A protein loop that displays greasy side chains poses two problems at once: a binder has to cover the nonpolar surface, and it has to do so without stranding backbone groups that would otherwise hydrogen-bond to water. That was the task for a nanobody directed at a thioredoxin-dependent peroxiredoxin from Boletales. All structures and binding changes described here were predicted by computation, and none was checked by measurement.

Target sequence: MAPHPLIDKEAPSFTLLDANGDSFKFPPEEGGKRVDKPIAVFFYPQSGTFGCTREACQFRDALAENEIFKRSDVQVIGISADPVEKQKSFVQKNRLSFPVLSDQDRAAHNAFQVGRGMFGLTDARTTFVIDGGGIVRGVLSATMNYSAHAKFVTRELEKMQESQKKTGRESGEGAGEPQPSAEVPASSPERDELGRVAGAVSA

Starting nanobody: QVQLVESGGGLVQAGDSLRLSCAASGRNFSDYFLGWFRQAPGKERERVASISSSDGRTDYADSVKGRFTISRDNAKRTLYLQMNTLKPEDTAVYYCAALDIDDNVYWGQGTQVTVSS

A model of the two together, with the target as the first chain:
């Protein structure tokens, strides 16, 4: 089975209306620059249904309570083909803390190659995890399993954290940590849990 | 895991009707999305009709709309396809399919439908 065509590719750009009827440009920008944060874009079949409500609430709760979401500062964006008024009601009723976009023309669905699920009965439930550089690193399509998507994002964010640790370690980490003579960061007790510094027995 | 067995195929003439059945074994039949697919020689398998687990909503390929009717009987663990006004282009092996919560697809062995002109 071939992976999703967008894996390891730049995520497509689009502009849609959000739940307030305001223009939302993807990828999001601050000060004219792309936000350098991971992004989870979840496409869901229909606002207000049981599974879509549960999924959206799971993302809302993860943003507030899940340590991996909080540490990564991930942005969550929900997309369906529902009209703006339905998205507004969905956001207000469920107190969603993230943008929910209206893709009535299916521009974002098409660009992200989100297909049909449930033997063609509805749009597929598909979640994309995009790194801070705008590259798609994970895709999950699981239309009936609405509870899998927030867990999937957690796992993908953990993988990104592990990759960042390896990159930092490979980029000369061994030369700088720790300095016994200066002990400049003596105020950082948390470093004690790094296994590599345990070899300070030698002089 | 679900096992699916199709029956009801055969040789008929254009304009005839035929009813396919798919008997399912295993638990939780009512939770599966179900569908009929078909594959003609030298062609890819294509969706013919589908029926939702939750609300019984149906969808059909354009080539069969108005002629075919999908239905399910959860108590009998059976899926049906009523095929009316059959055409030679409906000739294919017809497969029953079930879709679980994780989007896994389970297939039957297929039943041959041949429509002669």
């Amino acid at each position: 089975m071939a992976p999703h065509p967008l894996i390891d590719k730049e995520a497509p750009s689009f502009t849609l209306l959000d739940a307030n009827g305001d223009s939302f440009k993807f990828p999001p920008e601050e000060g004219g620059k792309r936000v350098d944060k991971p992004i989870a874009v979840f496409f869901y079949p229909q606002s207000g249904t049981f599974g879509c409500t549960r999924e959206a609430c799971q993302f809302r709760d993860a943003l507030a309570e899940n340590e991996i979401f909080k540490r990564s500062d991930v942005q969550v964006i929900g997309i369906s083909a529902d009209p703006v008024e339905k998205q507004k009601s969905f956001v207000q009723k469920n107190r969603l803390s993230f943008p929910v976009l209206s893709d009535q023309d299916r521009a974002a669905h098409n660009a992200f190659q989100v297909g049909r699920g449930m033997f063609g009965l509805t749009d597929a439930r598909t979640t994309f995890v995009i790194d801070g550089g705008g590259i798609v690193r994970g895709v999950l399509s699981a239309t009936m399993n609405y509870s899998a998507h927030a867990k999937f994002v957690t796992r993908e964010l953990e993988k990104m954290q592990e990759s960042q640790k390896k990159t930092g370690r490979e980029s000369g980490e061994g030369a700088g940590e720790p300095q016994p003579s200066a002990e400049v960061p003596a105020s950082s007790p948390e470093r004690d849990e790094l296994g590599r510094v345990a070899g300070a027995v030698s002089a | 895991q679900v096992q699916l067995v199709e029956s009801g195929g055969g040789l008929v003439q254009a304009g005839d009707s035929l009813r396919l059945s798919c008997a399912a074994s295993g638990r939780n039949f009512s939770d599966y999305f179900l569908g009929w697919f078909r594959q003609a020689p030298g062609k890819e398998r294509e969706r013919v009709a589908s029926i939702s687990s939750s609300d019984g909503r149906t969808d059909y390929a354009d080539s069969v709309k108005g002629r075919f009717t999908i239905s399910r009987d959860n108590a009998k663990r059976t899926l049906y396809l009523q095929m009316n006004t059959l055409k030679p282009e409906d000739t294919a092996v017809y497969y029953c399919a079930a879709l679980d919560i994780d989007d896994n697809v389970y297939w039957g062995q297929g039943t041959q439908v041949t429509v002669s002109s």

Numbering runs sequentially along each chain, without an antibody scheme. The site comprised two target loop segments, M118 to T122 and A142 to N145, together with the helical Y146. Each candidate was made from the parent, the best design up to that point, and its swaps were carried forward only if it became the new parent.

## Candidate 1: L34M/S50R

The predicted call on L34M/S50R was reduced binding. No reliable pose emerged. In the parent, CDR2 residue S50 had sat against target F119 and L121 and hydrogen-bonded to the F119 backbone, while L34 in CDR1 only grazed F119. A long, charged arginine may have suited that greasy spot poorly, though either swap could have been responsible.

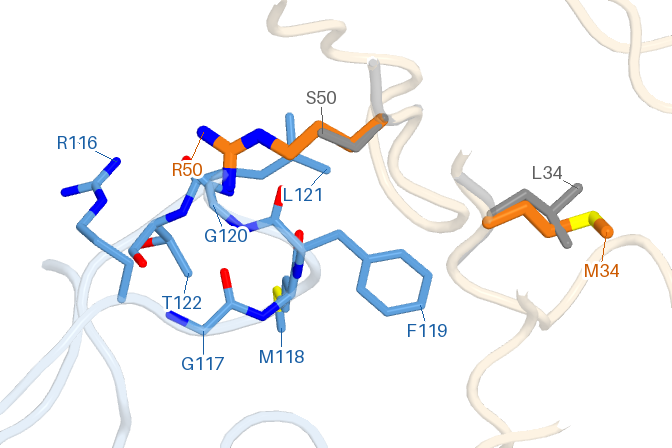
L34M/S50R near target M118 to T122, with old side chains gray, new ones orange and target residues blue. Only one of the repeated predictions is pictured each time, with dashes for its possible hydrogen bonds; only those that persist from model to model count as bonds in the text.

## Candidate 2: F33L

The F33L variant lost predicted affinity and could not be placed with confidence. The CDR1 phenylalanine had lain against target M118, L121 and M144. Leucine kept the nonpolar character, so its branched shape may have been a poor substitute for the flat ring.

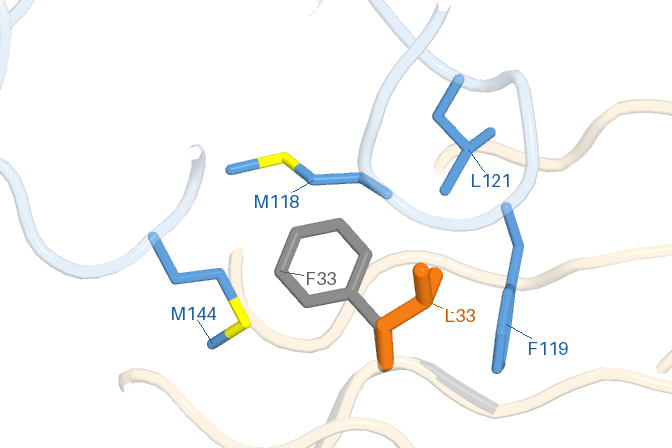
F33L beside target M118, F119, L121 and M144.

## Candidate 3: S50A

With S50A, predicted affinity improved greatly, and this became the parent. Alanine gave up serine's hydrogen bond and only brushed target F119 and L121. The pose shifted: binder F33 gained contact with F119, and framework R47 moved its packing from F119 to L121. Removing the hydroxyl may have let the nonpolar loop settle more comfortably, which would have outweighed the lost bond.

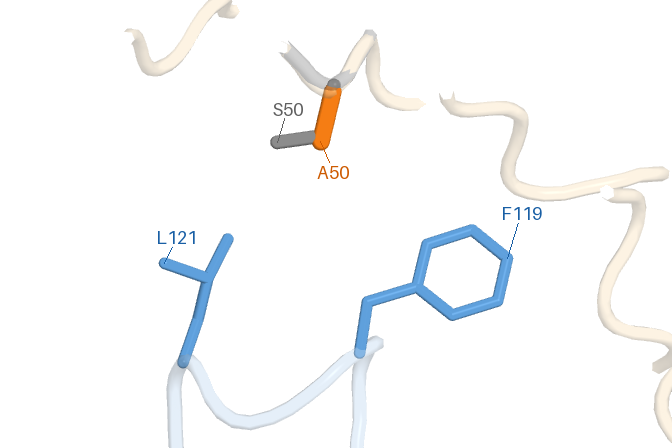
S50A beside target F119 and L121.

## Candidate 4: F33G/D59L

Judged against the parent, the modelled hold of F33G/D59L was firmer, and both swaps were kept. Glycine surrendered the ring's packing on target M118, F119, L121 and M144. In CDR2, leucine replaced an aspartate lying on L121 and also reached G120, plausibly a better chemical match. As the pose shifted, binder A50 met L121, and R57 and I101 hydrogen-bonded to the backbones of L121 and M144, respectively. Neither swap could be credited alone.

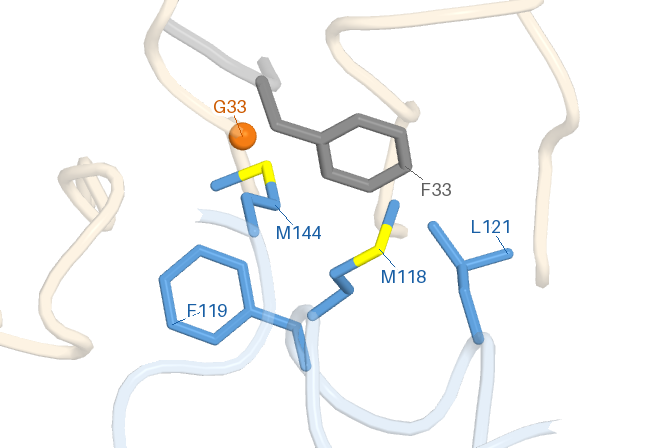
F33G beside target M118, F119, L121 and M144.

## Candidate 5: D103L

In the D103L variant, the predicted hold was much weaker. This CDR3 aspartate had hydrogen-bonded to target S141 and T143 and to the backbones of A142 and T143. Leucine, in a different pose, merely rested on P45 and T143. Its size was similar, so the loss of hydrogen-bonding oxygens was the likely cause.

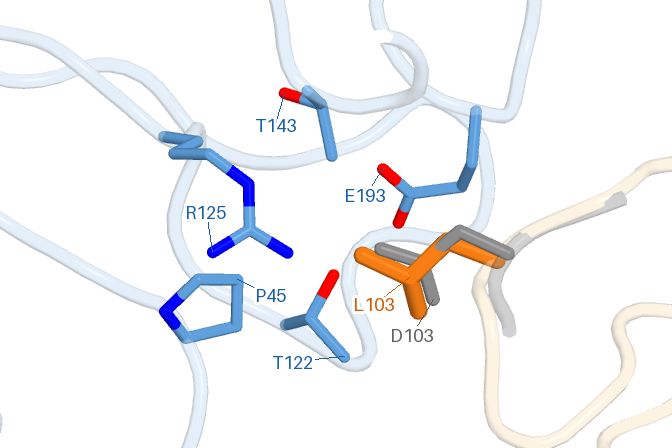
D103L among target P45, T122, R125 and T143.

## Candidate 6: S52T

When introduced into CDR2, S52T severely impaired predicted binding and left no dependable pose. Serine had made only glancing contact with target M118 and L121, which did little to explain so large a loss. Branching next to the backbone may have disturbed the binder's loop.

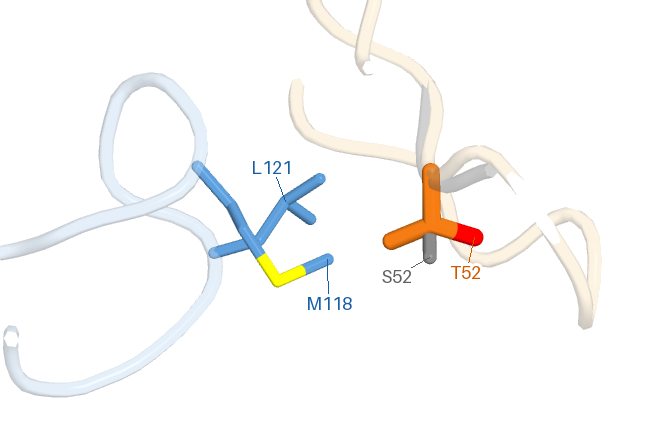
S52T beside target M118 and L121.

## Candidate 7: G35P/R57Q

For G35P/R57Q, the computed call was sharply reduced binding. The model found no convincing placement. Binder R57 had donated a hydrogen bond to the backbone of target L121, and G35 had skimmed F119. The shorter glutamine might have fallen short, or proline might have distorted the strand leading out of CDR1.

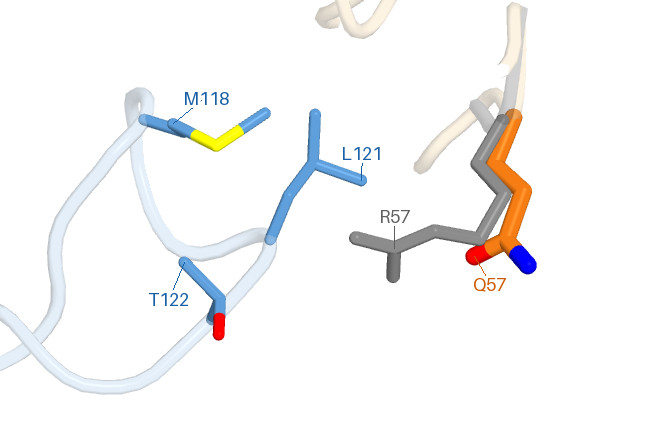
R57Q near target M118, L121 and T122.

## Candidate 8: S52N/D100T

The S52N/D100T variant gained predicted affinity and became the parent. Asparagine packed against target M118, which serine had only grazed, while CDR3 position 100 stayed at the fringe of M144. Nearby, binder L99 and D103 gained packing on M144, and D103 bonded to its backbone. I101 lost its own bond there and its packing on M144 and N145. The gain could have come from the new M118 contact, the rearranged CDR3, or both.

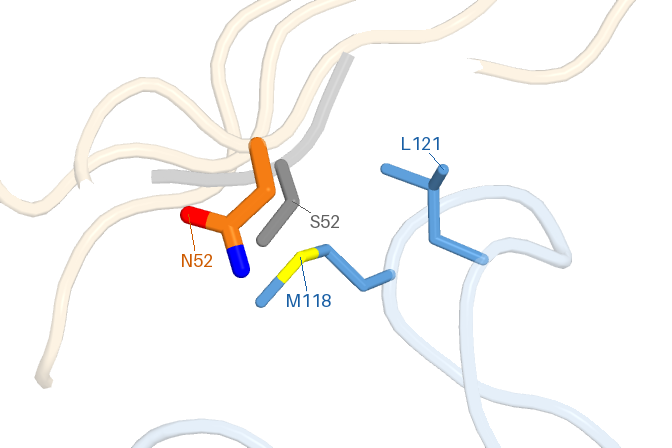
S52N beside target M118 and L121.

## Candidate 9: G33A/D103K

With G33A/D103K, predicted affinity fell far below the parent's. Alanine added packing on target M118 and F119, but lysine kept none of the aspartate's bonds to the T143, M144 and N145 backbone. Binder I101 also lost its bond to N145, and N52 left M118. Lysine's amine cannot accept hydrogen bonds from backbone amides, which made it the likelier culprit.

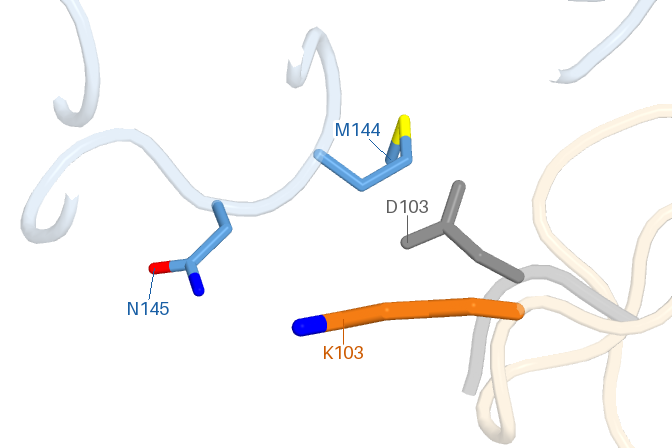
D103K near target M144 and N145.

## Candidate 10: L34W/V105M

Against the parent, the modelled grip of L34W/V105M was far looser. Tryptophan remained at the edge of target F119, while the CDR3 methionine kept valine's F119 contact and added E193. These contacts did not explain the loss. Position 34 usually faces a nanobody's core, where tryptophan may have been too bulky.

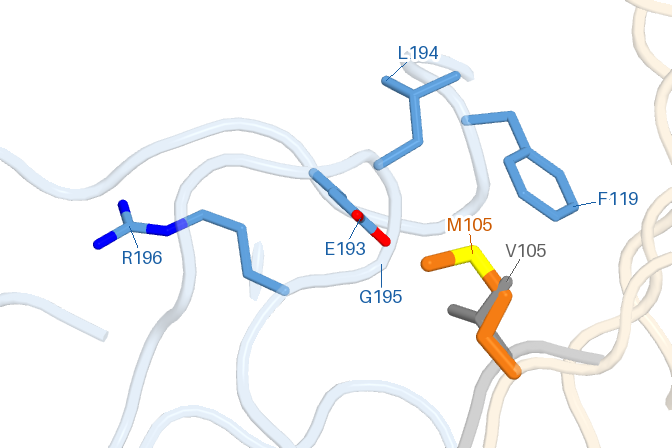
V105M near target F119 and E193 to R196.

## Candidate 11: T58R/D103V

In the T58R/D103V variant, the predicted hold was weaker, and the pose differed. CDR2 position 58 went from brushing target L121 to making no stable contact. Valine touched only M144 and could form none of the aspartate's side-chain hydrogen bonds, consistent with the result for leucine.

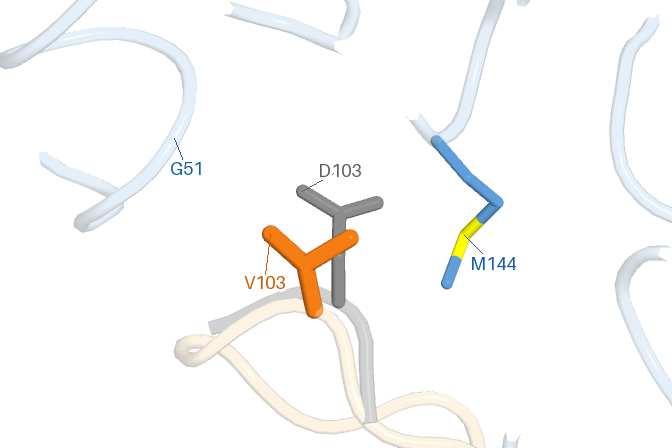
D103V near target G51 and M144.

## Candidate 12: L34P/T58E

Introducing L34P/T58E badly impaired predicted binding. In the altered pose, proline grazed target L121 instead of F119, and glutamate found no lasting partner. Neither original residue had contributed much contact, so an indirect effect, such as proline disrupting the binder's strand, seemed plausible.

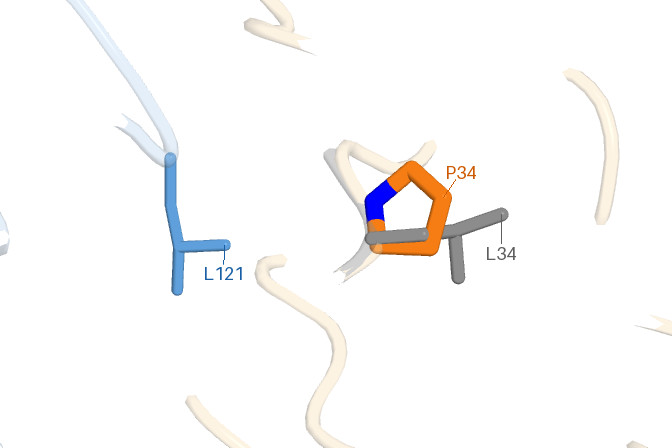
L34P near target L121.

## Candidate 13: G35A/D102E

The predicted call on G35A/D102E was essentially unchanged binding, so the parent stayed. Alanine turned a faint contact with target F119 into packing, and the CDR3 glutamate remained on the margin of N145, as aspartate had been. The pair was tolerated, but the extra contact brought no evident net benefit.

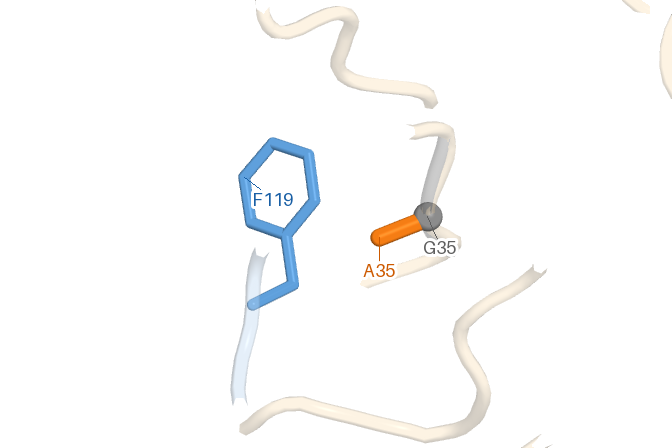
G35A beside target F119.

## Candidate 14: A50L/T58S

The A50L/T58S variant lost much of its predicted affinity and had no trustworthy pose. Binder A50 had fitted against target L121, which T58 barely reached. Read alongside the arginine candidate, this suggested little room at position 50 even for a nonpolar side chain, although both large residues had arrived with a second swap.

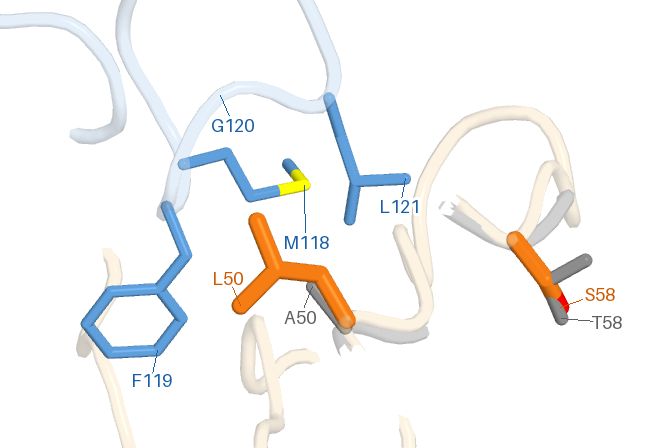
A50L/T58S near target M118, F119, G120 and L121.

## Candidate 15: G33Y/N52S

With G33Y/N52S, predicted affinity was greatly diminished. Tyrosine restored aromatic contact with target M118, L121 and M144, but serine lost asparagine's packing on M118, and binder R47 no longer packed on F119. The ring may have kept the loop from seating as before, though its effect was not separated from the serine's.

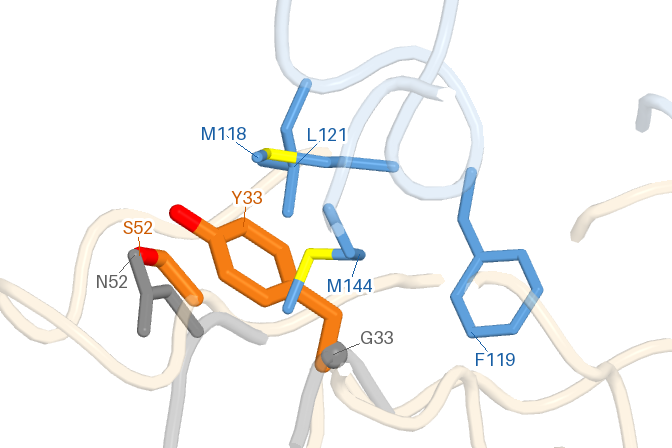
G33Y/N52S beside target M118, F119, L121 and M144.

## Candidate 16: G33S/D103F

Compared with the parent, the computed hold of G33S/D103F was much looser. No pose could be assigned with confidence. Serine added a hydroxyl where glycine had skirted target M118, F119 and M144, and phenylalanine removed the carboxylate that had bonded to the T143 to N145 backbone. Earlier results pointed toward the latter without clearing the former.

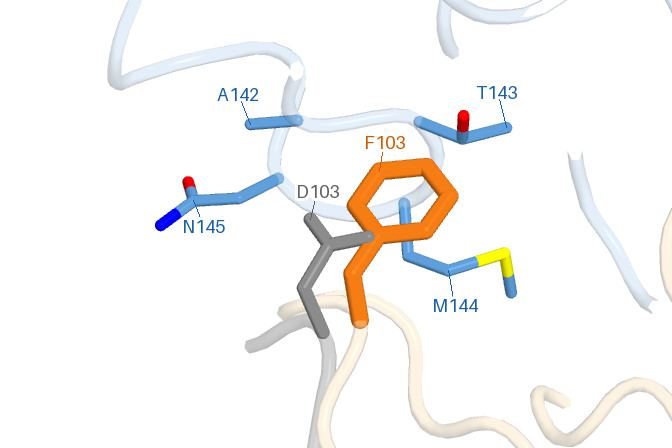
D103F near target A142, T143, M144 and N145.

## Candidate 17: L34V

In the L34V variant, the predicted hold was weaker. Both side chains only grazed target F119, and binder A50 even gained packing on it, so the contacts offered no explanation. Since smaller and larger replacements had all appeared in poorer candidates, leucine may have served the nanobody's own core.

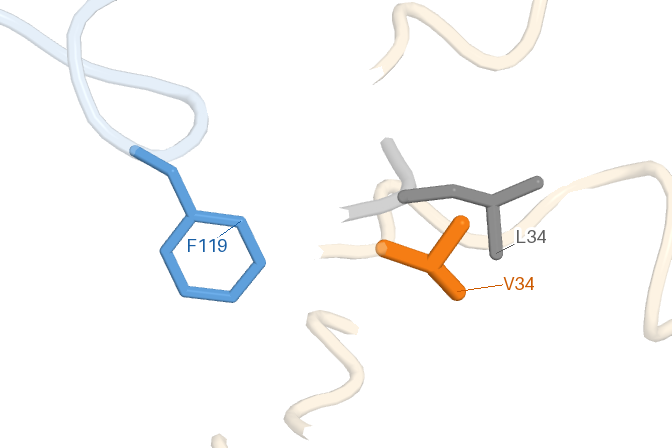
L34V near target F119.

## What the predictions favored

The best design was candidate 8, carrying F33G/S50A/S52N/D59L/D100T. Its interface was modelled with confidence, and its predicted binding was far better than that of the starting nanobody.

Final sequence: QVQLVESGGGLVQAGDSLRLSCAASGRNFSDYGLGWFRQAPGKERERVAAINSSDGRTLYADSVKGRFTISRDNAKRTLYLQMNTLKPEDTAVYYCAALTIDDNVYWGQGTQVTVSS

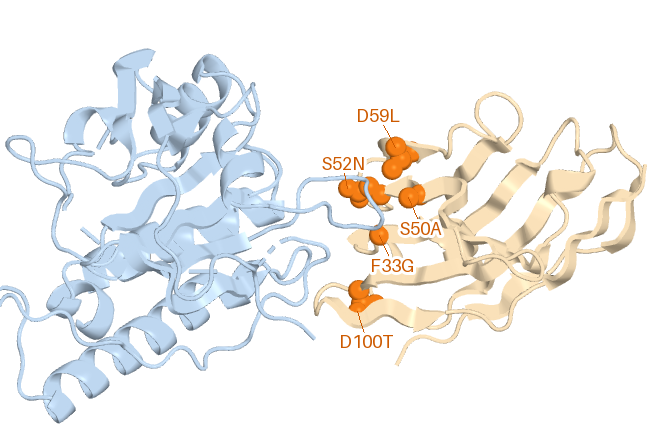
The final complex, with the target pale blue, the binder pale orange and side chains that differ from the start as orange spheres.

The predictions favored a largely nonpolar cradle for target F119, built from binder F37, A97, L99, V105 and the stalk of R47, with L99 also covering M118 and M144. Polar partners met the target's backbone: R47 at F119, R57 at L121, I101's main chain at N145, and D103 along T143 to N145. Every candidate that replaced D103, whether with a nonpolar or a positive side chain, fared worse.

Beside target L121, the clearest preference was for a small, nonpolar alanine at binder position 50. G33 with L59, and N52 with T100, were supported only as pairs. The predictions argued against bulk at position 50, threonine at 52, proline at 34 or 35, and replacing L34, although several of those warnings rested on double swaps. Overall, they favored leaving room for the target's greasy loop while keeping its backbone and that of the neighboring segment hydrogen-bonded.